# An antibody Fv against a UrcA family protein, side chain by side chain

The starting design is an antibody Fv that sits across a helix and the following loop of its target, a UrcA family protein from Alphaproteobacteria. VL covers most of the helix, and both chains meet the loop. All structures and binding effects here come from computation, and none has been measured at the bench.

Target sequence: MAHKIAPAAVLAALCACPSMAQQPQRAELVRVERGVESAFFSDTSEARRELAAKVEMAARMACADSWTPRTTIYESIDYQVDWSEGDRAHPDKRKAIARNISVRCRL

Starting design: VH: QVQLVQSGAEVKKPGASVKVSCKAFGYTFTKYWIHWVRQAPGQGLEWVGWINPKSGETNYAQKFQGRVTMTRDTSISTAYMELSRLRSDDTAVYYCARDLYNAGVLDIWGQGTMVTVSS VL: DIQMTQSPSSVSASVGDRVTIACRASESIGFYLNWYQQRPGKAPQLLIYATFLYGSGVPSRFSGSGSGTDFTLTINSLQPEDFATYYCQQTKTQRLTFGGGTKLEIK

Modelled complex:
């Protein structure tokens, strides 16, 4: 299941034209190399909320620059949501897993 | 390959100064901050400070304020840390480390430089 | 400056064990907490950043958790290469501080 927090990034081709070479999507696109997971919850809505909060945190770290304060340091985050069933410690619970996290960083 | 290569071991007397170099390879030197972290023999890690190679701006741990100077030469992709008025408890391995996000995430470390201060 | 306290200072364990290392901050640091692994005679290596995000190439048996002032690094199914010293480090502020370290030794 894919989850988008903001409009998806658009891949733009580089060209000799200065306006096309300055498209922010190509300069700002950052991958989070490893997936992010929620804790185990009985309520999948809680798992999704915690996952989204952790993904936002990963995006802020991936786009961080010099601890400069901003209201938002990214424009969009794209990722897919997978689910994992409970283990021995959490038999009736599930956790949400974010995969293929791609972040457009504000320049 | 991305790496940081530091200058060789130093032996100094109390009251002297030492300057350790840290040369960056395989990435854009001015894009990432450089931190200095030291480790006394058998002890933990101690943050000394950072330098922004693009601007030259620095920030030092309070313990070292007034004794440490961090500089860089962007033409040779090299950061420096100079520590003055050395004393025996400055004996340590000094590491430089790259800040992946310029947010204190130290992803690449130099091999370390042993500085021994003895009479 | 923010003080970081690790416990225990050392732990003895066997291959295959589950090990938990604690780190406490003197004030809330949100999730701005990193973990480093240092093998004997080597420079530290980034293990985990932002409490639970993995550094490059870090095995999934490592996990981080916590928020605010109390943080945990867990190693599931300890391997021979995991015998090392582990350091936490806060990055809420530009003036970084490390914990005192936890030495993990072979039993």
């Amino acid at each position: 299941m894919a989850h988008k927090i903001a409009p998806a990034a658009v891949l733009a081709a580089l060209c000799a034209c200065p306006s096309m070479a300055q498209q922010p999507q190509r300069a700002e696109l950052v991958r989070v190399e490893r997936g992010v997971e929620s804790a185990f919850f009985s309520d999948t809505s809680e798992a999704r909320r915690e996952l989204a909060a952790k993904v936002e945190m990963a995006a802020r770290m991936a786009c961080a620059d010099s601890w400069t304060p901003r209201t938002t340091i990214y424009e969009s985050i794209d990722y897919q949501v997978d689910w994992s069933e409970g283990d021995r410690a959490h038999p009736d619970k599930r956790k949400a897993i974010a995969r293929n996290i791609s972040v457009r960083c504000r320049l | 390959q991305v790496q940081l290569v530091q200058s060789g071991a130093e032996v100094k007397k109390p009251g002297a100064s030492v300057k350790v170099s840290c040369k960056a390879f395989g990435y854009t030197f001015t894009k990432y901050w450089i931190h200095w972290v030291r480790q006394a023999p058998g002890q933990g890690l101690e943050w000394v400070g950072w330098i922004n190679p693009k601007s030259g701006e620095t920030n030092y741990a309070q313990k070292f304020q007034g004794r440490v100077t961090m500089t860089r030469d962007t033409s040779i992709s090299t950061a420096y840390m100079e520590l003055s008025r050395l004393r025996s408890d400055d004996t340590a391995v000094y590491y430089c480390a790259r800040d992946l996000y310029n947010a204190g995430v130290l992803d690449i470390w130099g091999q370390g430089t042993m500085v021994t201060v003895s009479s | 400056d923010i003080q970081m306290t690790q416990s225990p200072s050392s732990v003895s364990a066997s291959v295959g064990d589950r090990v938990t290392i604690a780190c406490r901050a003197s004030e809330s640091i949100g999730f701005y907490l990193n973990w480093y692994q240092q093998r004997p005679g080597k420079a530290p290596q980034l293990l985990i950043y932002a409490t639970f995000l993995y550094g490059s190439g870090v095995p999934s048996r490592f996990s981080g958790s916590g928020s605010g002032t109390d943080f945990t690094l867990t190693i599931n199914s300890l391997q021979p290469e995991d015998f090392a010293t582990y350091y936490c480090q806060q990055t809420k502020t530009q003036r970084l501080t490390f914990g005192g370290g936890t030495k993990l030794e072979i039993k």

Numbering runs sequentially along each chain, with no antibody scheme. Binder residues are labelled VH or VL, and unlabelled residues are the target's.

On the helix, M61 is surrounded by VL Y32, VL Y49, VL A50 and VH Y101, while VL F31 and VL F52 lie against M57 and VL L53 against A58. In the loop, W67 meets VH W33 and CDR-L3, and S66 makes a backbone hydrogen bond with VH N102. In another target loop, R34 rests against VL Y54 and hydrogen-bonds to the backbone of VL V58.

## CDR-H3 and CDR-L2 along the helix

The first mutant combines VH Y101N, VL F52P and VL S56D. The original tyrosine covers M61 and A62, the phenylalanine spans V36, K54 and M57, and the serine only grazes E33. According to the prediction, these mutations make the binder much worse at holding the target. No reliable pose emerges. Losing two aromatic rings from the helix is a plausible cause, and proline may distort CDR-L2, but the effects cannot be separated. The starting design remains the incumbent, the best so far and the parent of the next mutant.

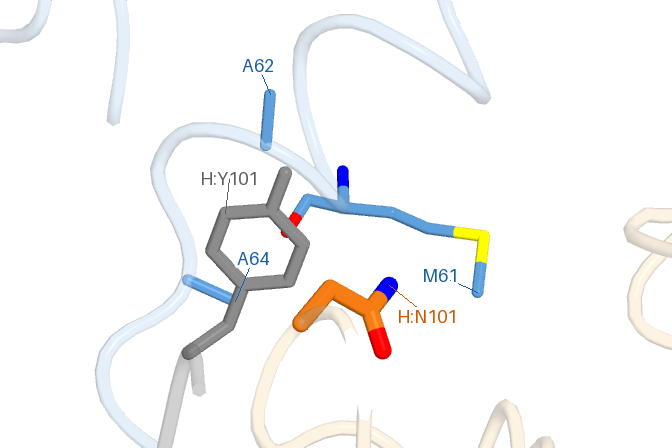
VH Y101N beside M61, A62 and A64, with the old side chain gray, the new one orange and target residues blue, as in all the close-ups. These views use one predicted model apiece and draw its polar contacts as dashes; some don't hold up in repeat predictions, and the text doesn't count them.

Next come VH W33P, VL L53F and VL T91A. The tryptophan lies against S66 and W67, the leucine touches A58, and the threonine makes a backbone hydrogen bond to W67. In silico, this set should lower affinity for the target. The mutant cannot be placed with confidence, and the damage could lie at the loop, the helix or both.

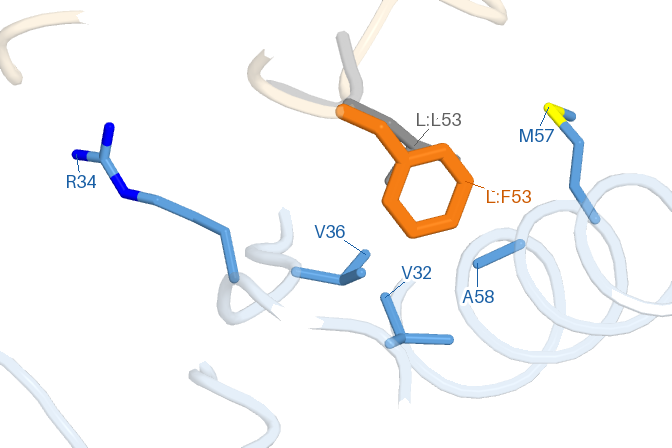
VL L53F near R34, V36, M57 and A58, with the mutant laid onto the incumbent's pose.

VL L53F is then made alone, replacing the leucine over A58. Taken on its own, it appears to disfavor binding in the model. Again there is no dependable pose, but the ring may be too bulky to lie so close to the helix. This mutation suffices for a predicted loss, though that does not clear its earlier companions.

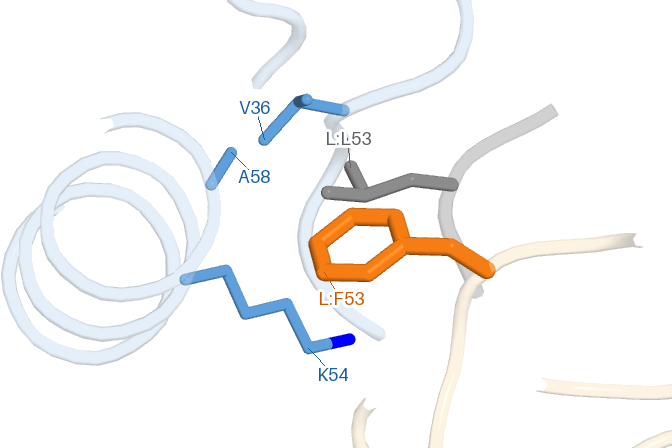
VL L53F with V36, K54 and A58.

VH Y101F removes the hydroxyl from the CDR-H3 ring that covers M61 and A62. It is a predicted gain for binding. The phenylalanine keeps M61 and touches A64 in place of A62. These neighbors are nonpolar, so the ring may settle more easily without a hydroxyl to accommodate. This mutant becomes the incumbent.

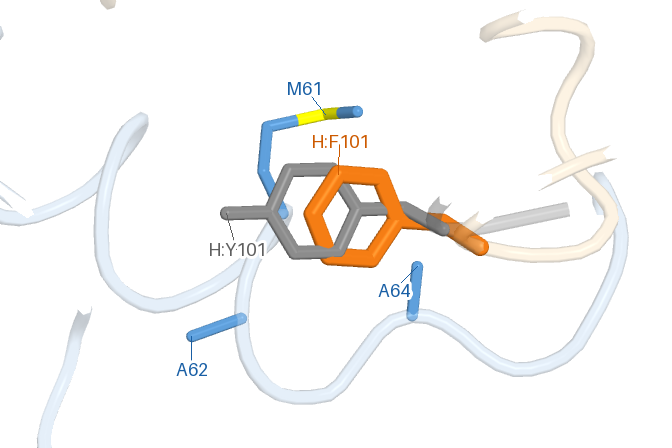
VH Y101F with M61, A62 and A64.

## Around W67 and the helix methionines

With VH Y101F carried forward, VH W50Y changes a CDR-H2 tryptophan that only brushes W67. This variant is expected to keep about the same affinity. The tyrosine lies more fully against W67, but the closer contact brings no evident benefit, and the mutation is not kept.

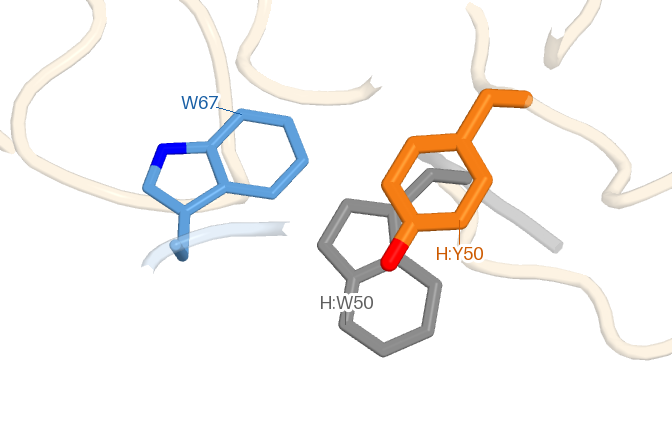
VH W50Y next to W67.

VL L53V shortens the CDR-L2 leucine, which in the incumbent touches both A58 and M61. It seems to matter little for predicted binding. The valine meets V36 and A58, and the pose shifts: VH V105, VL Y32 and VL T91 pick up M61, while VL Y32 and VL A50 lose M57 and VH F101 loses A64. The gains and losses may roughly cancel, and the leucine stays.

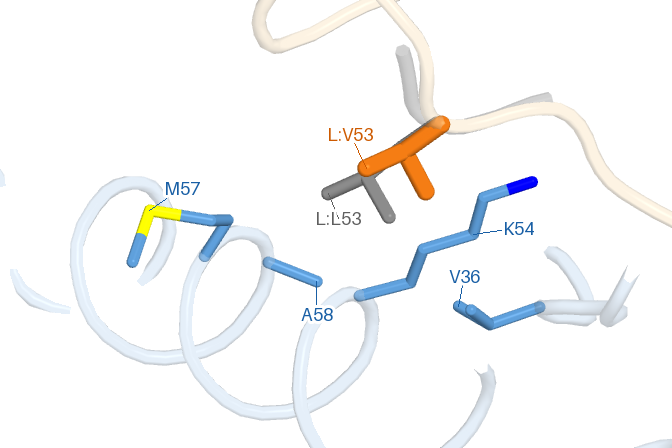
VL L53V among V36, K54, M57 and A58, with the incumbent laid onto the new pose.

VL Y32K replaces a CDR-L1 tyrosine that now rests on M57. The prediction has the binder holding the target far less well. The model settles on no clear arrangement, but exchanging a broad ring for a flexible, charged side chain probably suits the methionine surface poorly.

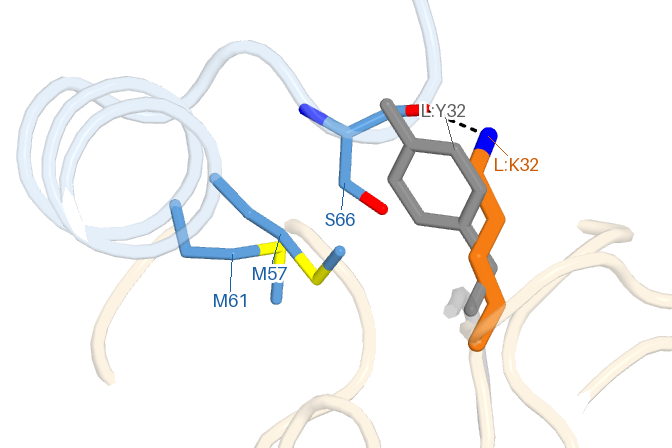
VL Y32K with M57, M61 and S66.

VH W33Y puts a smaller aromatic in CDR-H1, where the tryptophan leans on W67. In silico, it should leave affinity essentially unaltered. The tyrosine also leans on W67, suggesting that either ring can supply this contact. The incumbent is unchanged.

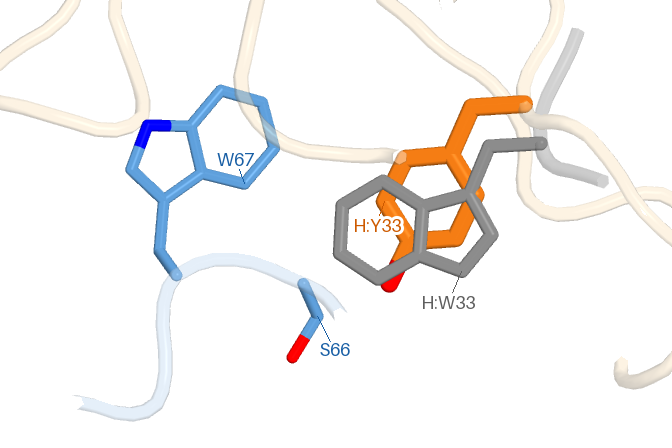
VH W33Y beside S66 and W67.

VL Y49T alters a framework tyrosine that lies against M61. By itself, it appears to disfavor binding strongly in the calculation. There is no trustworthy pose to inspect, but threonine is probably too short to replace the ring as a wall around the methionine. A framework residue can evidently matter as much as one in a CDR.

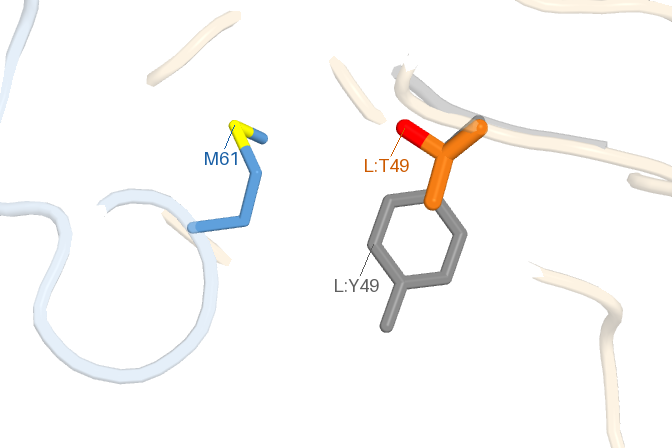
VL Y49T beside M61, with the mutant superimposed on the incumbent's pose.

## From the helix into the target loop

VL F52Y, VL L53K and VL T93V arrive together. The phenylalanine covers V36, K54 and M57, the leucine covers A58 and M61, and the threonine has a backbone hydrogen bond to W67. The combination is a large predicted loss for binding. Its contacts cannot be assigned reliably. Bringing a hydroxyl and a charge onto a mostly nonpolar patch may be costly, although no single mutation can be blamed.

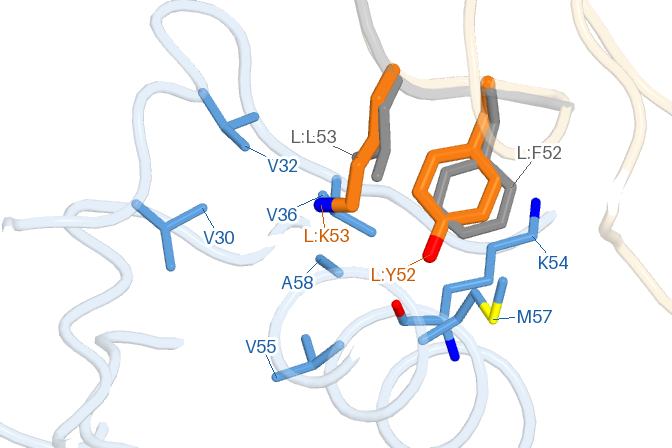
VL F52Y and VL L53K near V36, K54, M57 and A58, with the mutant laid onto the incumbent's pose.

Another mutant joins VH F101K, VL T51A and VL T91G. The phenylalanine touches M61 and A64, VL T51 has no consistent target contact, and VL T91 hydrogen-bonds to W67 through both backbone and side chain. This variant gains computed affinity and becomes the incumbent, with all three mutations carried forward.

The lysine lies along A62 and A64 and hydrogen-bonds to the backbone of A62, while its own backbone pairs with that of D65. The end of a helix exposes carbonyl oxygens, which may make it a good home for an amino group on a long aliphatic stem. VL A51 still has no steady contact, and VL G91 only skims W67, so the set succeeds without the threonine's hydrogen bonds. The lysine is a tempting explanation, but no mutant isolates it.

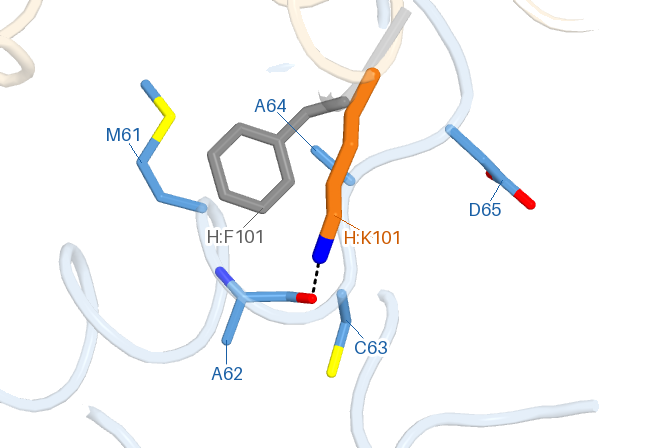
VH F101K with the target stretch from M61 to D65.

## The VL loops from R34 to R70

On this background, VL Y32W, VL L53Y and VL Y54W each enlarge a side chain. VL Y32 now touches M57 and P69, VL L53 touches A58 and M61, and VL Y54 lies against R34. Judging by the model, the set seems to hurt binding badly. No convincing pose results. Crowding is a reasonable guess, in keeping with VL L53F, though either tryptophan could contribute.

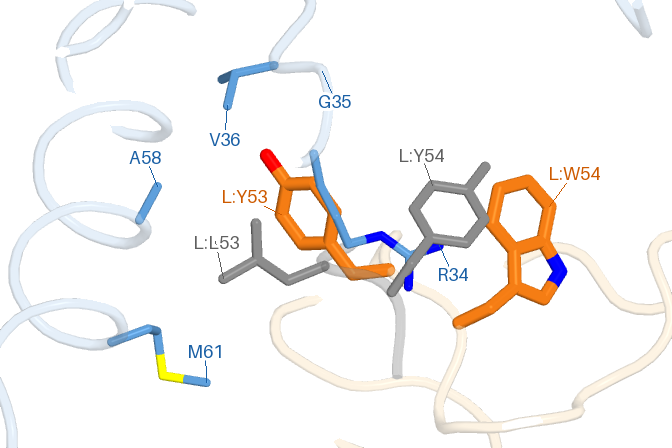
VL L53Y and VL Y54W with R34, V36, A58 and M61.

VL F31V, VL K92W and VL T93M change CDR-L1 and CDR-L3 at once. The phenylalanine spreads over A53, K54 and M57, the lysine lightly touches W67, P69 and R70, and the threonine now just grazes W67. According to the prediction, this binder is far worse at holding the target. Its placement is uncertain. Valine probably covers much less of the helix than the ring does, and the larger CDR-L3 side chains may add to the cost.

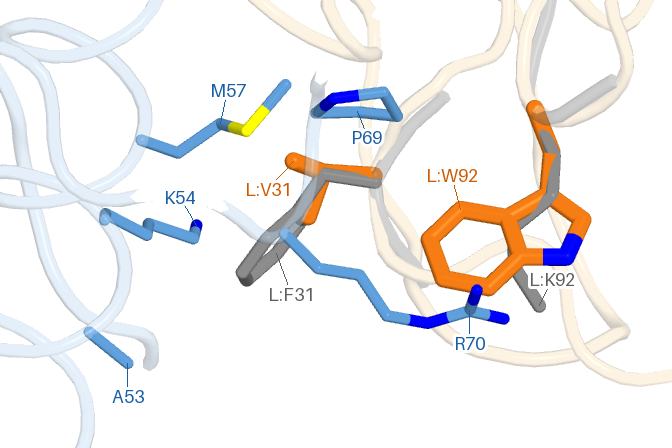
VL F31V and VL K92W with A53, K54, M57, P69 and R70, the mutant overlaid on the incumbent's pose.

VL F31W, VL Y54N and VL K92R revisit the ring on the helix, the tyrosine against R34 and the lysine near R70. In silico, they should lower affinity. The tryptophan keeps A53, K54 and M57, and the asparagine still touches R34, but the hydrogen bond from VL V58 to R34 disappears. The new arginine makes a backbone hydrogen bond to R70 while bringing like charges close together. Either that repulsion or the looser hold on R34 could explain the loss, and the larger ring is not ruled out.

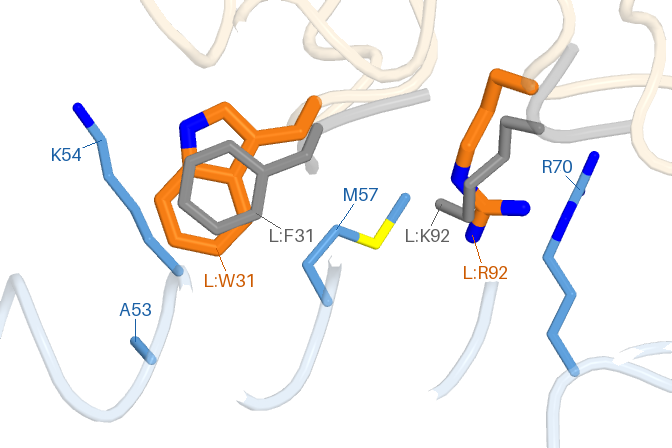
VL F31W and VL K92R with A53, K54, M57 and R70.

VH N102G, VL F31Y and VL K92E replace the CDR-H3 asparagine resting on S66, along with the same phenylalanine and lysine. Taken together, they appear neutral for predicted binding. In a shifted pose, the glutamate forms a salt bridge and a backbone hydrogen bond with R70. The tyrosine keeps K54 and M57 but loses A53, and the glycine hardly reaches S66 and P69. A favorable charge pair may be offsetting lost packing, and the incumbent stands.

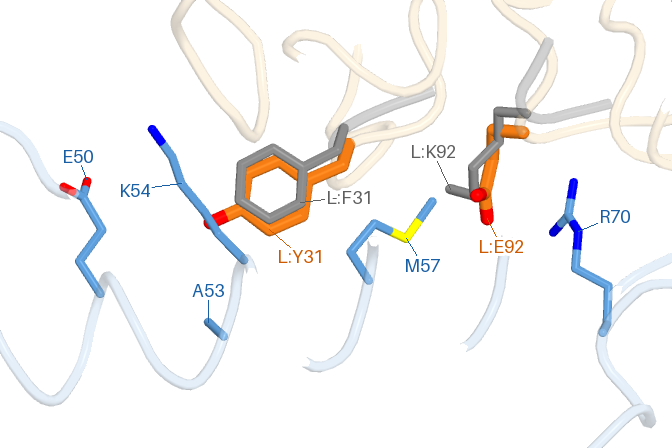
VL F31Y and VL K92E with E50, A53, K54, M57 and R70.

VL F52T exchanges the CDR-L2 ring over V36, K54 and M57 for a small polar side chain. It is a predicted loss for binding. The binder adopts a different pose, in which the threonine hydrogen-bonds to K54. That bond presumably cannot repay the loss of a ring bridging V36 and the helix.

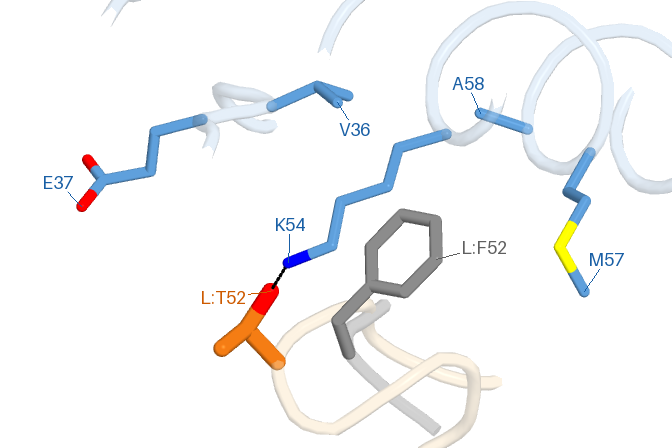
VL F52T with V36, E37, K54, M57 and A58.

## The interface as a whole

The best design of the series differs from the start by VH Y101K, VL T51A and VL T91G. It is predicted to bind far better than the starting design, with moderate confidence in the modelled interface.

Final design: VH: QVQLVQSGAEVKKPGASVKVSCKAFGYTFTKYWIHWVRQAPGQGLEWVGWINPKSGETNYAQKFQGRVTMTRDTSISTAYMELSRLRSDDTAVYYCARDLKNAGVLDIWGQGTMVTVSS VL: DIQMTQSPSSVSASVGDRVTIACRASESIGFYLNWYQQRPGKAPQLLIYAAFLYGSGVPSRFSGSGSGTDFTLTINSLQPEDFATYYCQQGKTQRLTFGGGTKLEIK

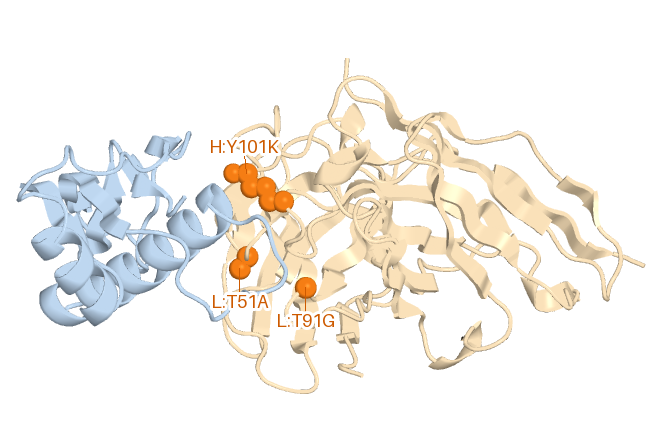
The whole final complex, with the target pale blue, the binder pale orange and the side chains that differ from the start as orange spheres.

The predictions favor a binder that covers the helix around M57 and M61 with aromatic and aliphatic side chains. Single mutations make the clearest case for rings at VL Y32, VL Y49 and VL F52, while the case for VL F31 rests on combinations. At VL position 53, leucine or valine serves, and every mutant with a ring or a charge there fares worse.

At the helix end, the predictions prefer phenylalanine to tyrosine at VH position 101. They do better still with a lysine that reaches the target backbone, at least alongside VL A51 and VL G91. W67 accepts tryptophan or tyrosine at VH positions 33 and 50, with VL Q94 and VL L96 also against it. VL Y54 and the VL V58 backbone bond look worth keeping at R34, although neither is tested alone.

The predictions argue against trading the helix-facing VL rings for small or charged side chains, against crowding A58 and, more tentatively, against placing an arginine next to R70.